Side-chain swaps in a minibinder for a Paraburkholderia BON domain

The target was a BON domain-containing protein from Paraburkholderia.

Target sequence: MQNSKLITAVLAAALLAAASAYAQESSDATQSPPPLQKKVLRAQNRQTEHAVRKALTATKGLNSSGVVVLAKNGAVTLEGSVPEESQIALAQNAAQGVAQAKSVTNRLTVKEPGN

Starting binder: LYEIIYKFRILRSLFQRIKQQHSMNSAVAKLAKQIEELFEAIEELIEEYEEEEEEEDEDDDDDDDDDFDYDKLQALFDIANYKFQRFIYLIYNQ

Predicted starting complex, target first:
């Protein structure tokens, strides 16, 4: 199933005509928040992610290059891996110290470099 | 890139079909929830990209070259793909 061209077409121009027609037929209660509010919420999440990323990078003894930070409404999730098990706790402590992080869910695993 | 978006949509479709076709014990259900959260994060990045493209077409003074975090999208997809492989293993060996 090839849908990459469909995504690109939505980005290019078909959005003006097709989205308008589909919105009239398909709009229902499952719609996301309005675009402006959604953009503001996304920016807040990105700001939280950046603050946590800075805390991780500043943590001595932590190799955070394999860590991906996700934030949604102050709920922070750490995904990916660290090279040593001891670094899992370091990453959690660093993230918990960030004022914008209301909660931290740690999903980090250990992935040793090499074989 | 657009190849990652394409692969993601395929992965999401397969995941949803397999999830609907099988009952899940608690371990499989927990992994499925993690995969769904990764998919939501990926969708948010894709929507951000699409919204930036719309603003560019509309106004033409947008950033269009390097504001989107492609590295994050790639990393999230790789993690989701890894967890999906684990999910497949567990669901067919439960």
């Amino acid at each position: 199933m090839q849908n990459s061209k469909l995504i690109t077409a939505v980005l290019a121009a078909a959005l003006l005509a097709a989205a308008s027609a589909y919105a009239q037929e398909s709009s229902d209660a499952t719609q996301s928040p309005p675009p402006l509010q959604k953009k503001v919420l996304r920016a807040q999440n990105r700001q939280t992610e950046h603050a946590v990323r800075k805390a991780l990078t500043a943590t001595k003894g932590l190799n955070s290059s394999g860590v991906v930070v996700l934030a949604k409404n102050g709920a922070v999730t750490l995904e990916g891996s660290v090279p040593e098990e001891s670094q899992i706790a370091l990453a959690q402590n660093a993230a918990q110290g960030v004022a914008q992080a209301k909660s931290v869910t740690n999903r980090l695993t250990v992935k040793e470099p090499g074989n | 890139l657009y190849e990652i978006i394409y692969k993601f949509r395929i992965l999401r479709s397969l995941f949803q079909r397999i999830k609907q076709q099988h009952s899940m014990n608690s371990a499989v259900a927990k992994l499925a929830k993690q995969i769904e959260e990764l998919f939501e994060a990926i969708e948010e990045l894709i929507e951000e990209y699409e919204e930036e493209e719309e603003e560019e077409d509309e106004d033409d003074d947008d950033d269009d070259d390097d504001d989107f975090d492609y590295d994050k999208l790639q990393a999230l997809f790789d993690i989701a793909n890894y967890k999906f492989q684990r999910f497949i293993y567990l669901i067919y060996n439960q």

Every structure and outcome here came from computer prediction, and none was tested at the bench.

1. Swapping R to I at position 9, E to K at position 50 and K to F at position 83 was predicted to weaken binding. Binder K83, on helix 3, had formed a salt bridge with target E79, which phenylalanine could not replace. The binder moved, and its Q34 left target R107. Positions 9 and 50 had little or no contact, so the missing charge pair was the likeliest cause.

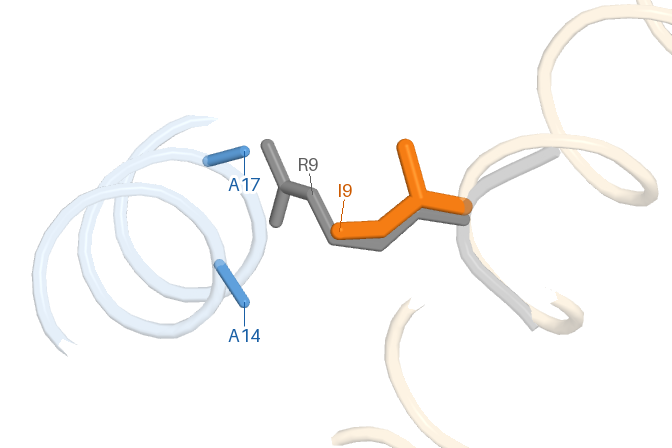
R to I at position 9 near target A14 and A17, with the old binder overlaid on the new pose; the old side chain is gray, the new one orange and target residues blue. These views use one predicted model apiece and draw its polar contacts as dashes; the text counts only contacts that most of the models share.

2. With Y to Q at position 6, E to Y at position 50 and I to N at position 79, the mutant ranked worse than the starting design. Binder I79, on helix 3, had rested against target V68, E79 and G80. Asparagine only grazed the last two, and the binder shifted. The other positions were hardly involved, which suggested that this patch preferred a greasy side chain to a short polar one.

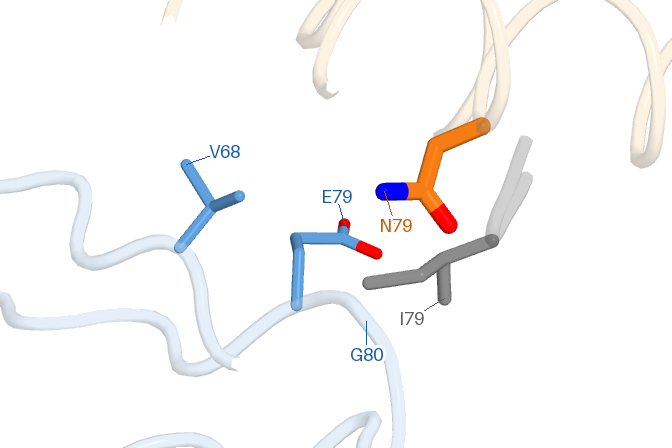
I to N at position 79, with target V68, E79 and G80.

3. Predicted affinity fell sharply with L to H at position 45, E to F at position 48 and L to Y at position 76. Binder E48, on helix 2, had lain against target R42 and paired with R46; phenylalanine merely leaned on R46, while H45 brushed target E49. Y76 kept the leucine's contacts with target V68 and L70 and added hydrogen bonds to E49 and the V69 backbone. These came in a different binding arrangement, however, and apparently did not offset the lost charge and added bulk.

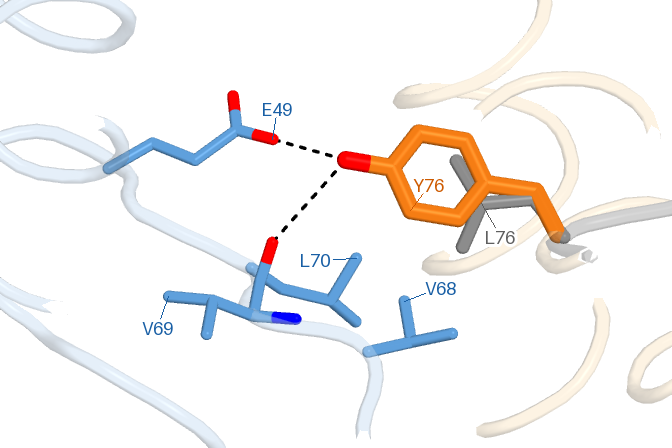
L to Y at position 76 with target E49, V68, V69 and L70, the old binder overlaid on the new pose.

4. The mutant carrying E to D at position 44, D to L at position 57 and K to D at position 72 was expected to be a weaker binder. Binder K72, on helix 3, had bridged to target E49, lain against V68 and hydrogen-bonded to the V69 backbone, though close to the like charge of R46. Aspartate traded all this for target R53 as the binder shifted. D44 gained a salt bridge to target R42 and L57 made no lasting contact, so the charge reversal looked responsible.

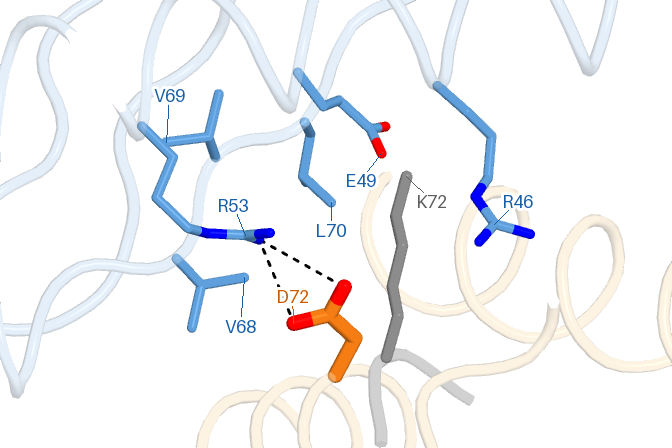
K to D at position 72, with target R46, E49, R53, V68, V69 and L70.

5. The modelled interface deteriorated badly after E to K at position 48, E to I at position 53 and K to N at position 83. Lysine put a positive charge beside target R46, where glutamate had offered a negative one, and N83 let go of target E79. Position 53 stayed out of contact. The binder slid, its E55 losing target K39 while its E44 found target K72. Repulsion combined with broken salt bridges plausibly explained the drop.

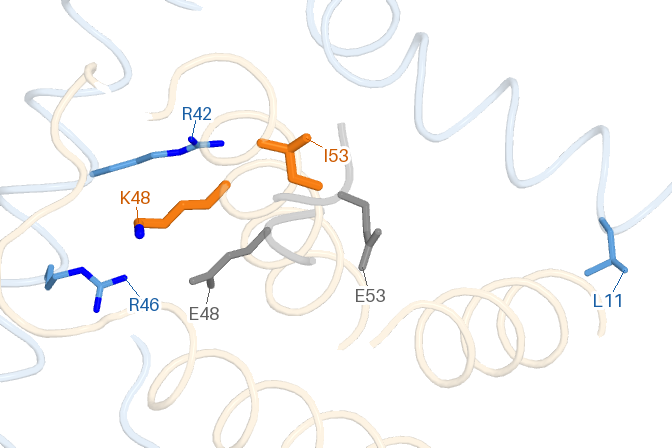
E to K at position 48 and E to I at position 53, with target L11, R42 and R46.

6. Changing E to Q at position 47, E to L at position 48 and D to R at position 57 gave a mutant that ranked worse. Binder Q47 lost the salt bridge to target K38, L48 touched target R46 without balancing its charge, and R57 found no partner. Binder E44 again reached target K72 after a shift. The target's basic helix seemed to need acids opposite it, even when the neutral replacements were similar in size.

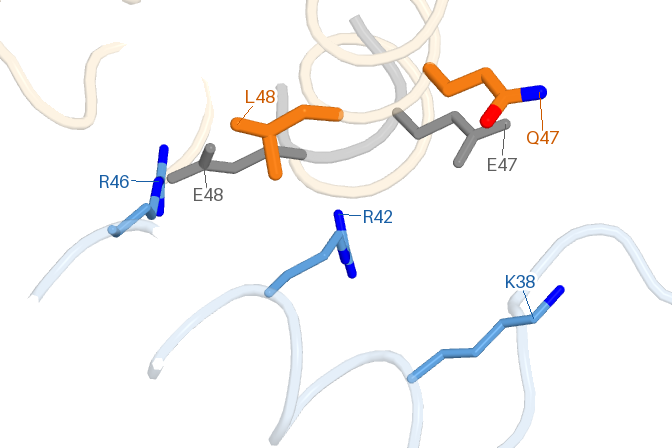
E to Q at position 47 and E to L at position 48, with target K38, R42 and R46.

7. Together, I to L at position 4, E to D at position 44 and D to L at position 65 were predicted to strengthen binding. Binder E44, on helix 2, had only skimmed target K38, R42 and R46. With the binder slightly resettled, the shorter aspartate lay against R42 and formed salt bridges with R42 and R46, although binder I79 loosened from target V68. Positions 4 and 65 had no lasting contact, making D44 the probable, though not isolated, contributor. This mutant became the baseline, with all three swaps kept.

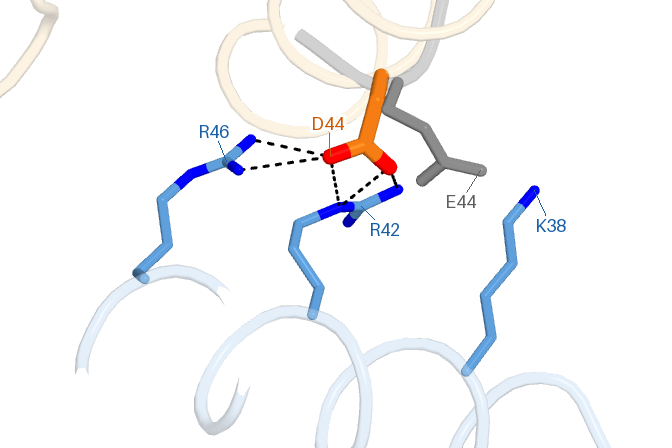
E to D at position 44, with target K38, R42 and R46.

8. Predicted affinity was essentially unchanged by E to H at position 37, E to Q at position 54 and D to L at position 57. On helix 2, binder H37 replaced a salt bridge to target R107 with a hydrogen bond and also touched target T77, perhaps an even exchange. The binder shifted and its E40 lost the bridge to target K72. Positions 54 and 57 remained out of contact, and the swaps were not kept.

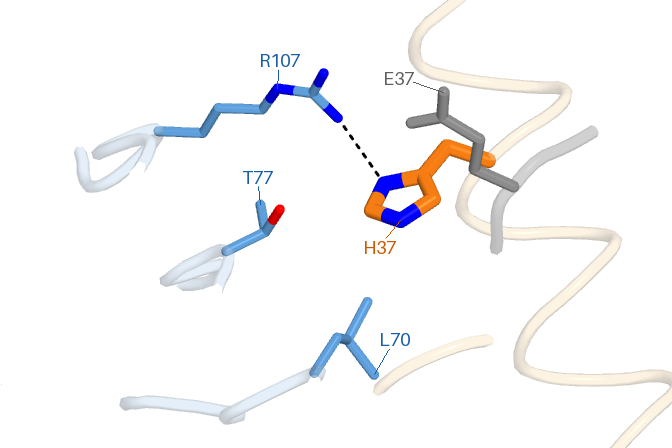
E to H at position 37, with target L70, T77 and R107.

9. The combination of L to F at position 38, E to R at position 55 and K to V at position 72 ranked far worse than the baseline. No reliable placement of the binder emerged, so new contacts could not be read. Previously, binder L38 had rested on target E79, E55 had paired with target K39, and K72 with target E49. Disturbing all these sites at once may have left too little to orient the binder.

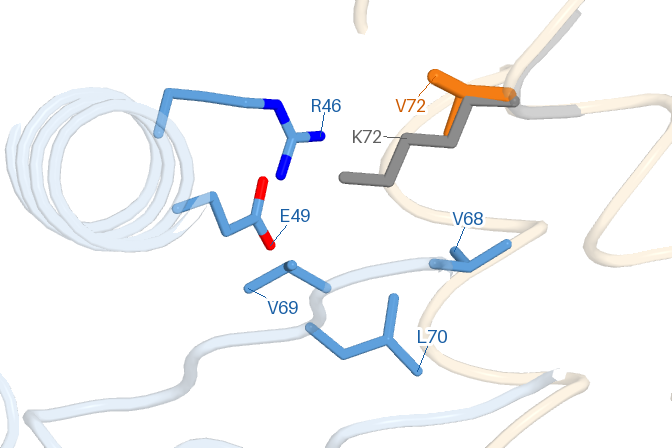
K to V at position 72, overlaid on the earlier design's pose, with target R46, E49, V68, V69 and L70.

10. With L to M at position 1, E to L at position 53 and D to L at position 57, the design was expected to be a stronger binder. None of these residues held a contact with the target before or after, so contacts did not explain the gain. Leucines might have steadied the very acidic end of helix 2, but L57 had already appeared in mutants 4 and 8 without an overall benefit. All three swaps entered the new baseline.

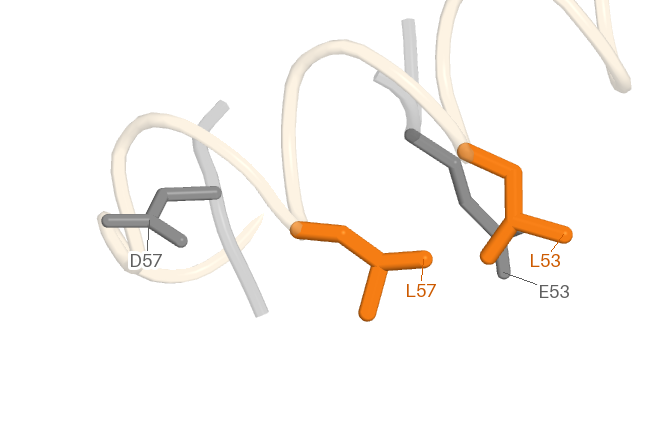
D to L at position 57 and E to L at position 53, with no target residue near enough to draw.

11. Swapping A to V at position 41, L to M at position 45 and K to E at position 83 was predicted to weaken binding greatly. Binder V41 still met target L70, but M45 lost the leucine's faint touch on R46, and E83 could not pair with target E79, another acid. Binder D44 also lost its bridge to R46 and its packing against R42. Either the charge reversal or crowding by valine could have contributed.

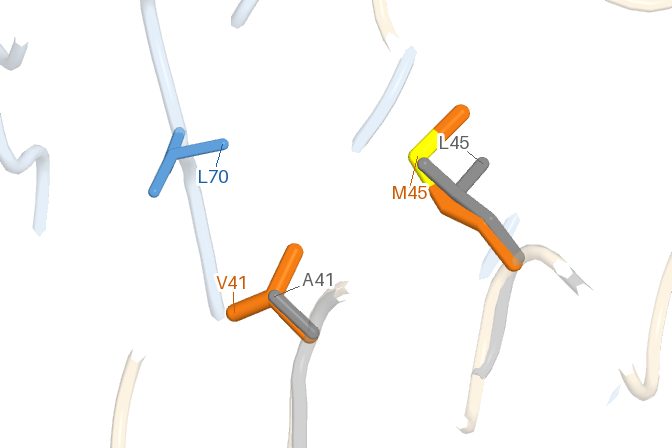
A to V at position 41 and L to M at position 45 with target L70, the old binder overlaid on the new pose.

12. The mutant with Q to N at position 21, E to Q at position 58 and L to V at position 76 ranked about level with the baseline. Binder V76 only just reached target V68 and L70, where leucine had sat snugly. Binder K72 exchanged its packing against V68 for a hydrogen bond to the V69 backbone, and positions 21 and 58 stayed clear. A smaller hydrophobe at 76 thus seemed tolerable, but the baseline stood.

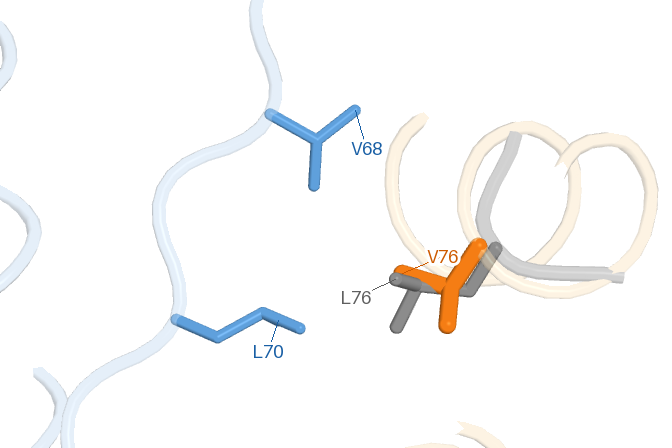
L to V at position 76 with target V68 and L70, the old binder overlaid on the new pose.

13. Predicted affinity fell with E to D at position 37, E to D at position 40 and E to R at position 47. Binder D37 kept the salt bridge to target R107, while D40 gave up a marginal contact with target K72. Binder E47 had by now been bridging target K38 and R42; arginine engaged neither, and the binder docked differently. A positive residue facing those basic side chains was the most plausible culprit.

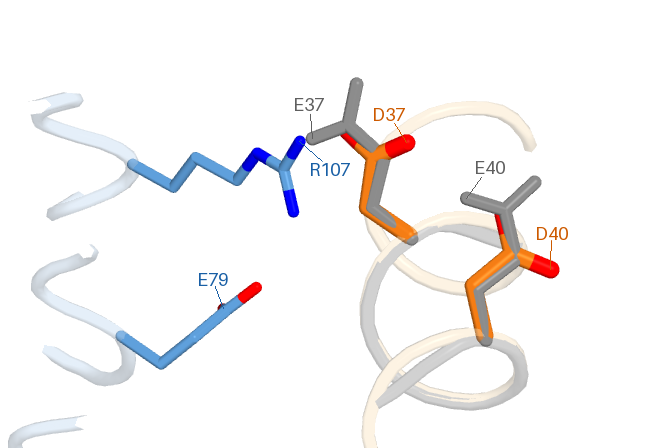
E to D at positions 37 and 40 with target E79 and R107, the old binder overlaid on the new pose.

14. After E to Q at position 47, K to I at position 72 and L to F at position 76, the modelled interface deteriorated markedly. Binder Q47 touched target R42 but made no salt bridge, and I72 lost both target E49 and V68. F76 spread across target V68, V69 and L70, yet the binder moved and its D44 no longer bridged R42 or R46. As in mutant 3, an aromatic ring apparently could not make up for lost charge pairs.

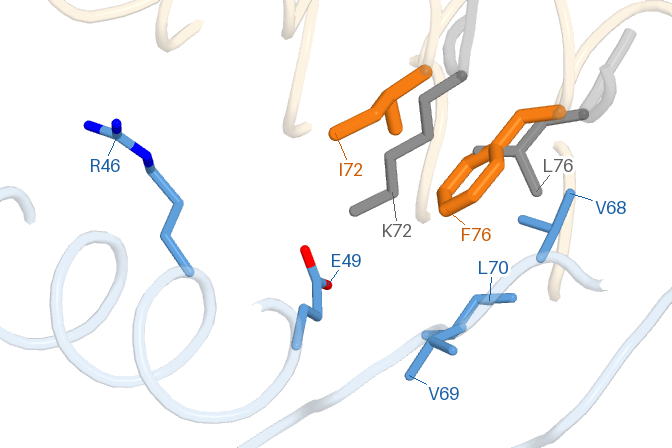
L to F at position 76 and K to I at position 72, with target R46, E49, V68, V69 and L70.

15. A weaker binder was expected from E to Q at position 37, D to A at position 44 and I to M at position 79. Binder Q37 touched target R107 without a salt bridge, A44 lost R42 and R46, and M79 kept target V68 and G80 but not E79. As the binder shifted, its E40 and E52 picked up R107 and R42, while Q34, A41 and E47 lost R107, L70 and K38, respectively. The stand-in acids seemed to compensate only partly.

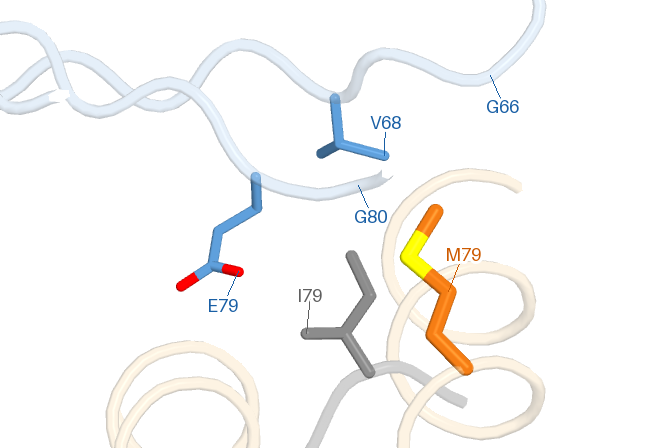
I to M at position 79, with target G66, V68, E79 and G80.

16. The mutant bearing A to F at position 41, L to F at position 45 and K to H at position 83 ranked much worse. Binder F41 reached target K72 as well as L70, F45 still just grazed R46, and H83 held target E79 by a hydrogen bond in place of a salt bridge. These modest contact changes did not fully explain so large a fall. Fitting rings into the middle of helix 2's binding face may have introduced strain.

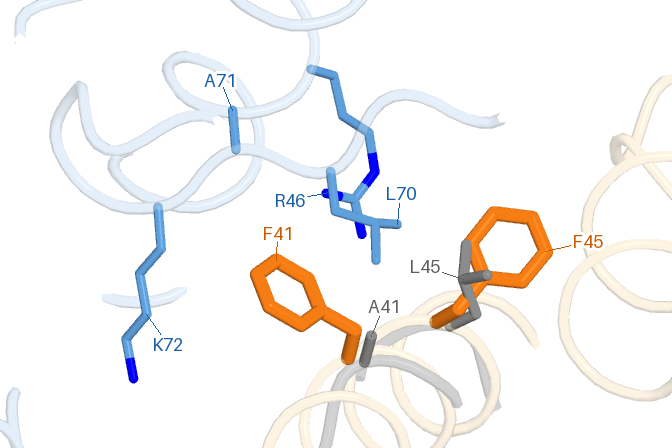
A to F at position 41 and L to F at position 45, with target R46, L70, A71 and K72.

17. Changing Q to R at position 34, E to D at position 47 and K to T at position 83 was predicted to weaken binding. Binder T83 lost target E79, and R34 took over that salt bridge, at the price of lying against the like-charged target R107. The shorter D47 kept target K38 but lost R42. The binder shifted, and its K72 gained a hydrogen bond to the target's V69 backbone, which seemingly did not cover the losses.

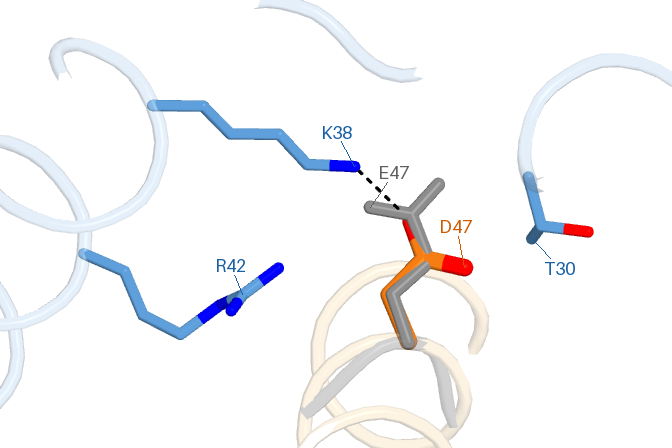
E to D at position 47 with target T30, K38 and R42, the old binder overlaid on the new pose.

18. Predicted affinity dropped steeply with Q to R at position 34, A to V at position 41 and K to M at position 72. Binder R34 hydrogen-bonded to the backbone of target R107, V41 stayed against L70, and M72 lay on V68 and L70 but could not pair with E49. The binder moved, its D59 reaching target K39 and its L76 target E79, while D44 lost R42 and R46. Hydrophobic contact appeared a poor substitute for the lysine's charge, though valine may have shared the blame.

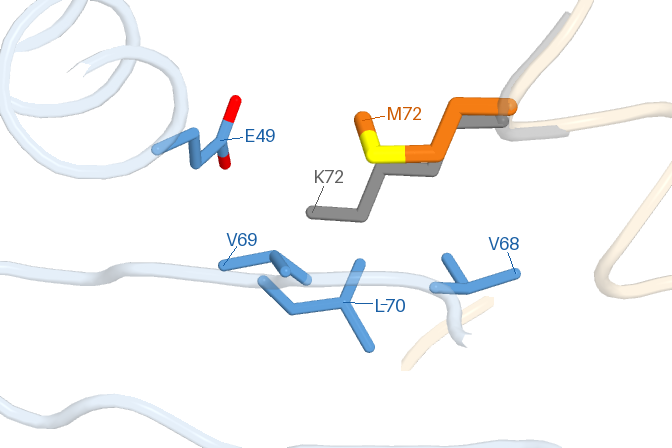
K to M at position 72 with target E49, V68, V69 and L70, the old binder overlaid on the new pose.

19. With E to M at position 40, D to S at position 44 and L to H at position 45, the mutant ranked far worse. None of the new side chains kept hold of the target. Binder E40 and L45 had been marginal contacts, but D44 had bridged target R42 and R46. In the shifted complex binder E47 also lost R42, although E52 found R46. This again pointed to the aspartate, with a possible further cost from histidine.

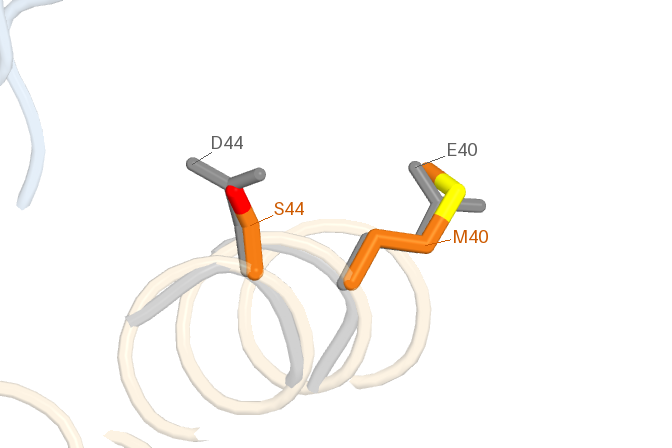
D to S at position 44 and E to M at position 40, the old binder overlaid on the new pose, with no target residue near enough to draw.

The best design overall was mutant 10, which carried M1, L4, D44, L53, L57 and L65. It ranked far better than the start, and its interface was modelled with confidence.

Final binder: MYELIYKFRILRSLFQRIKQQHSMNSAVAKLAKQIEELFEAIEDLIEEYEEELEEELEDDDDDDLDDFDYDKLQALFDIANYKFQRFIYLIYNQ

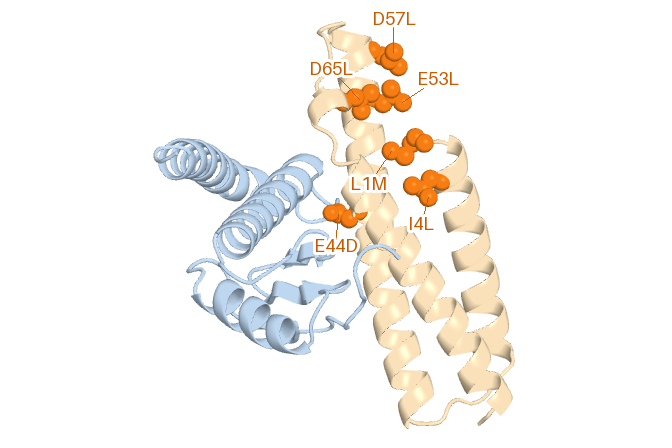
The whole final complex, with the target pale blue, the binder pale orange and side chains that differ from the start as orange spheres.

The predictions favored an acidic face on binder helix 2 opposite the target's basic helix: D44 and E48 for R42 and R46, E47 for K38 and R42, E51 for R42, and E55 for K39. Length seemed to matter too, with aspartate suiting position 44 and glutamate reaching further at 47. Beside target R107, binder Q34 and E37 were retained, though histidine at 37 appeared tolerable. On helix 3, the predictions favored lysines at 72 and 83, paired with target E49 and E79; every mutant replacing either ranked worse.

Against the target's strands, they favored modest nonpolar side chains: binder A41 on L70, L38 on E79, leucine or valine at 76 near V68 and L70, and I79 over V68, E79 and G80. They disfavored neutralizing or reversing the charges facing the basic helix, enlarging position 41, adding an aromatic ring at 76, placing arginine at 34, and replacing L45 despite its faint contact. Because swaps always came in threes, these preferences remained inferences, firmest where several mutants agreed.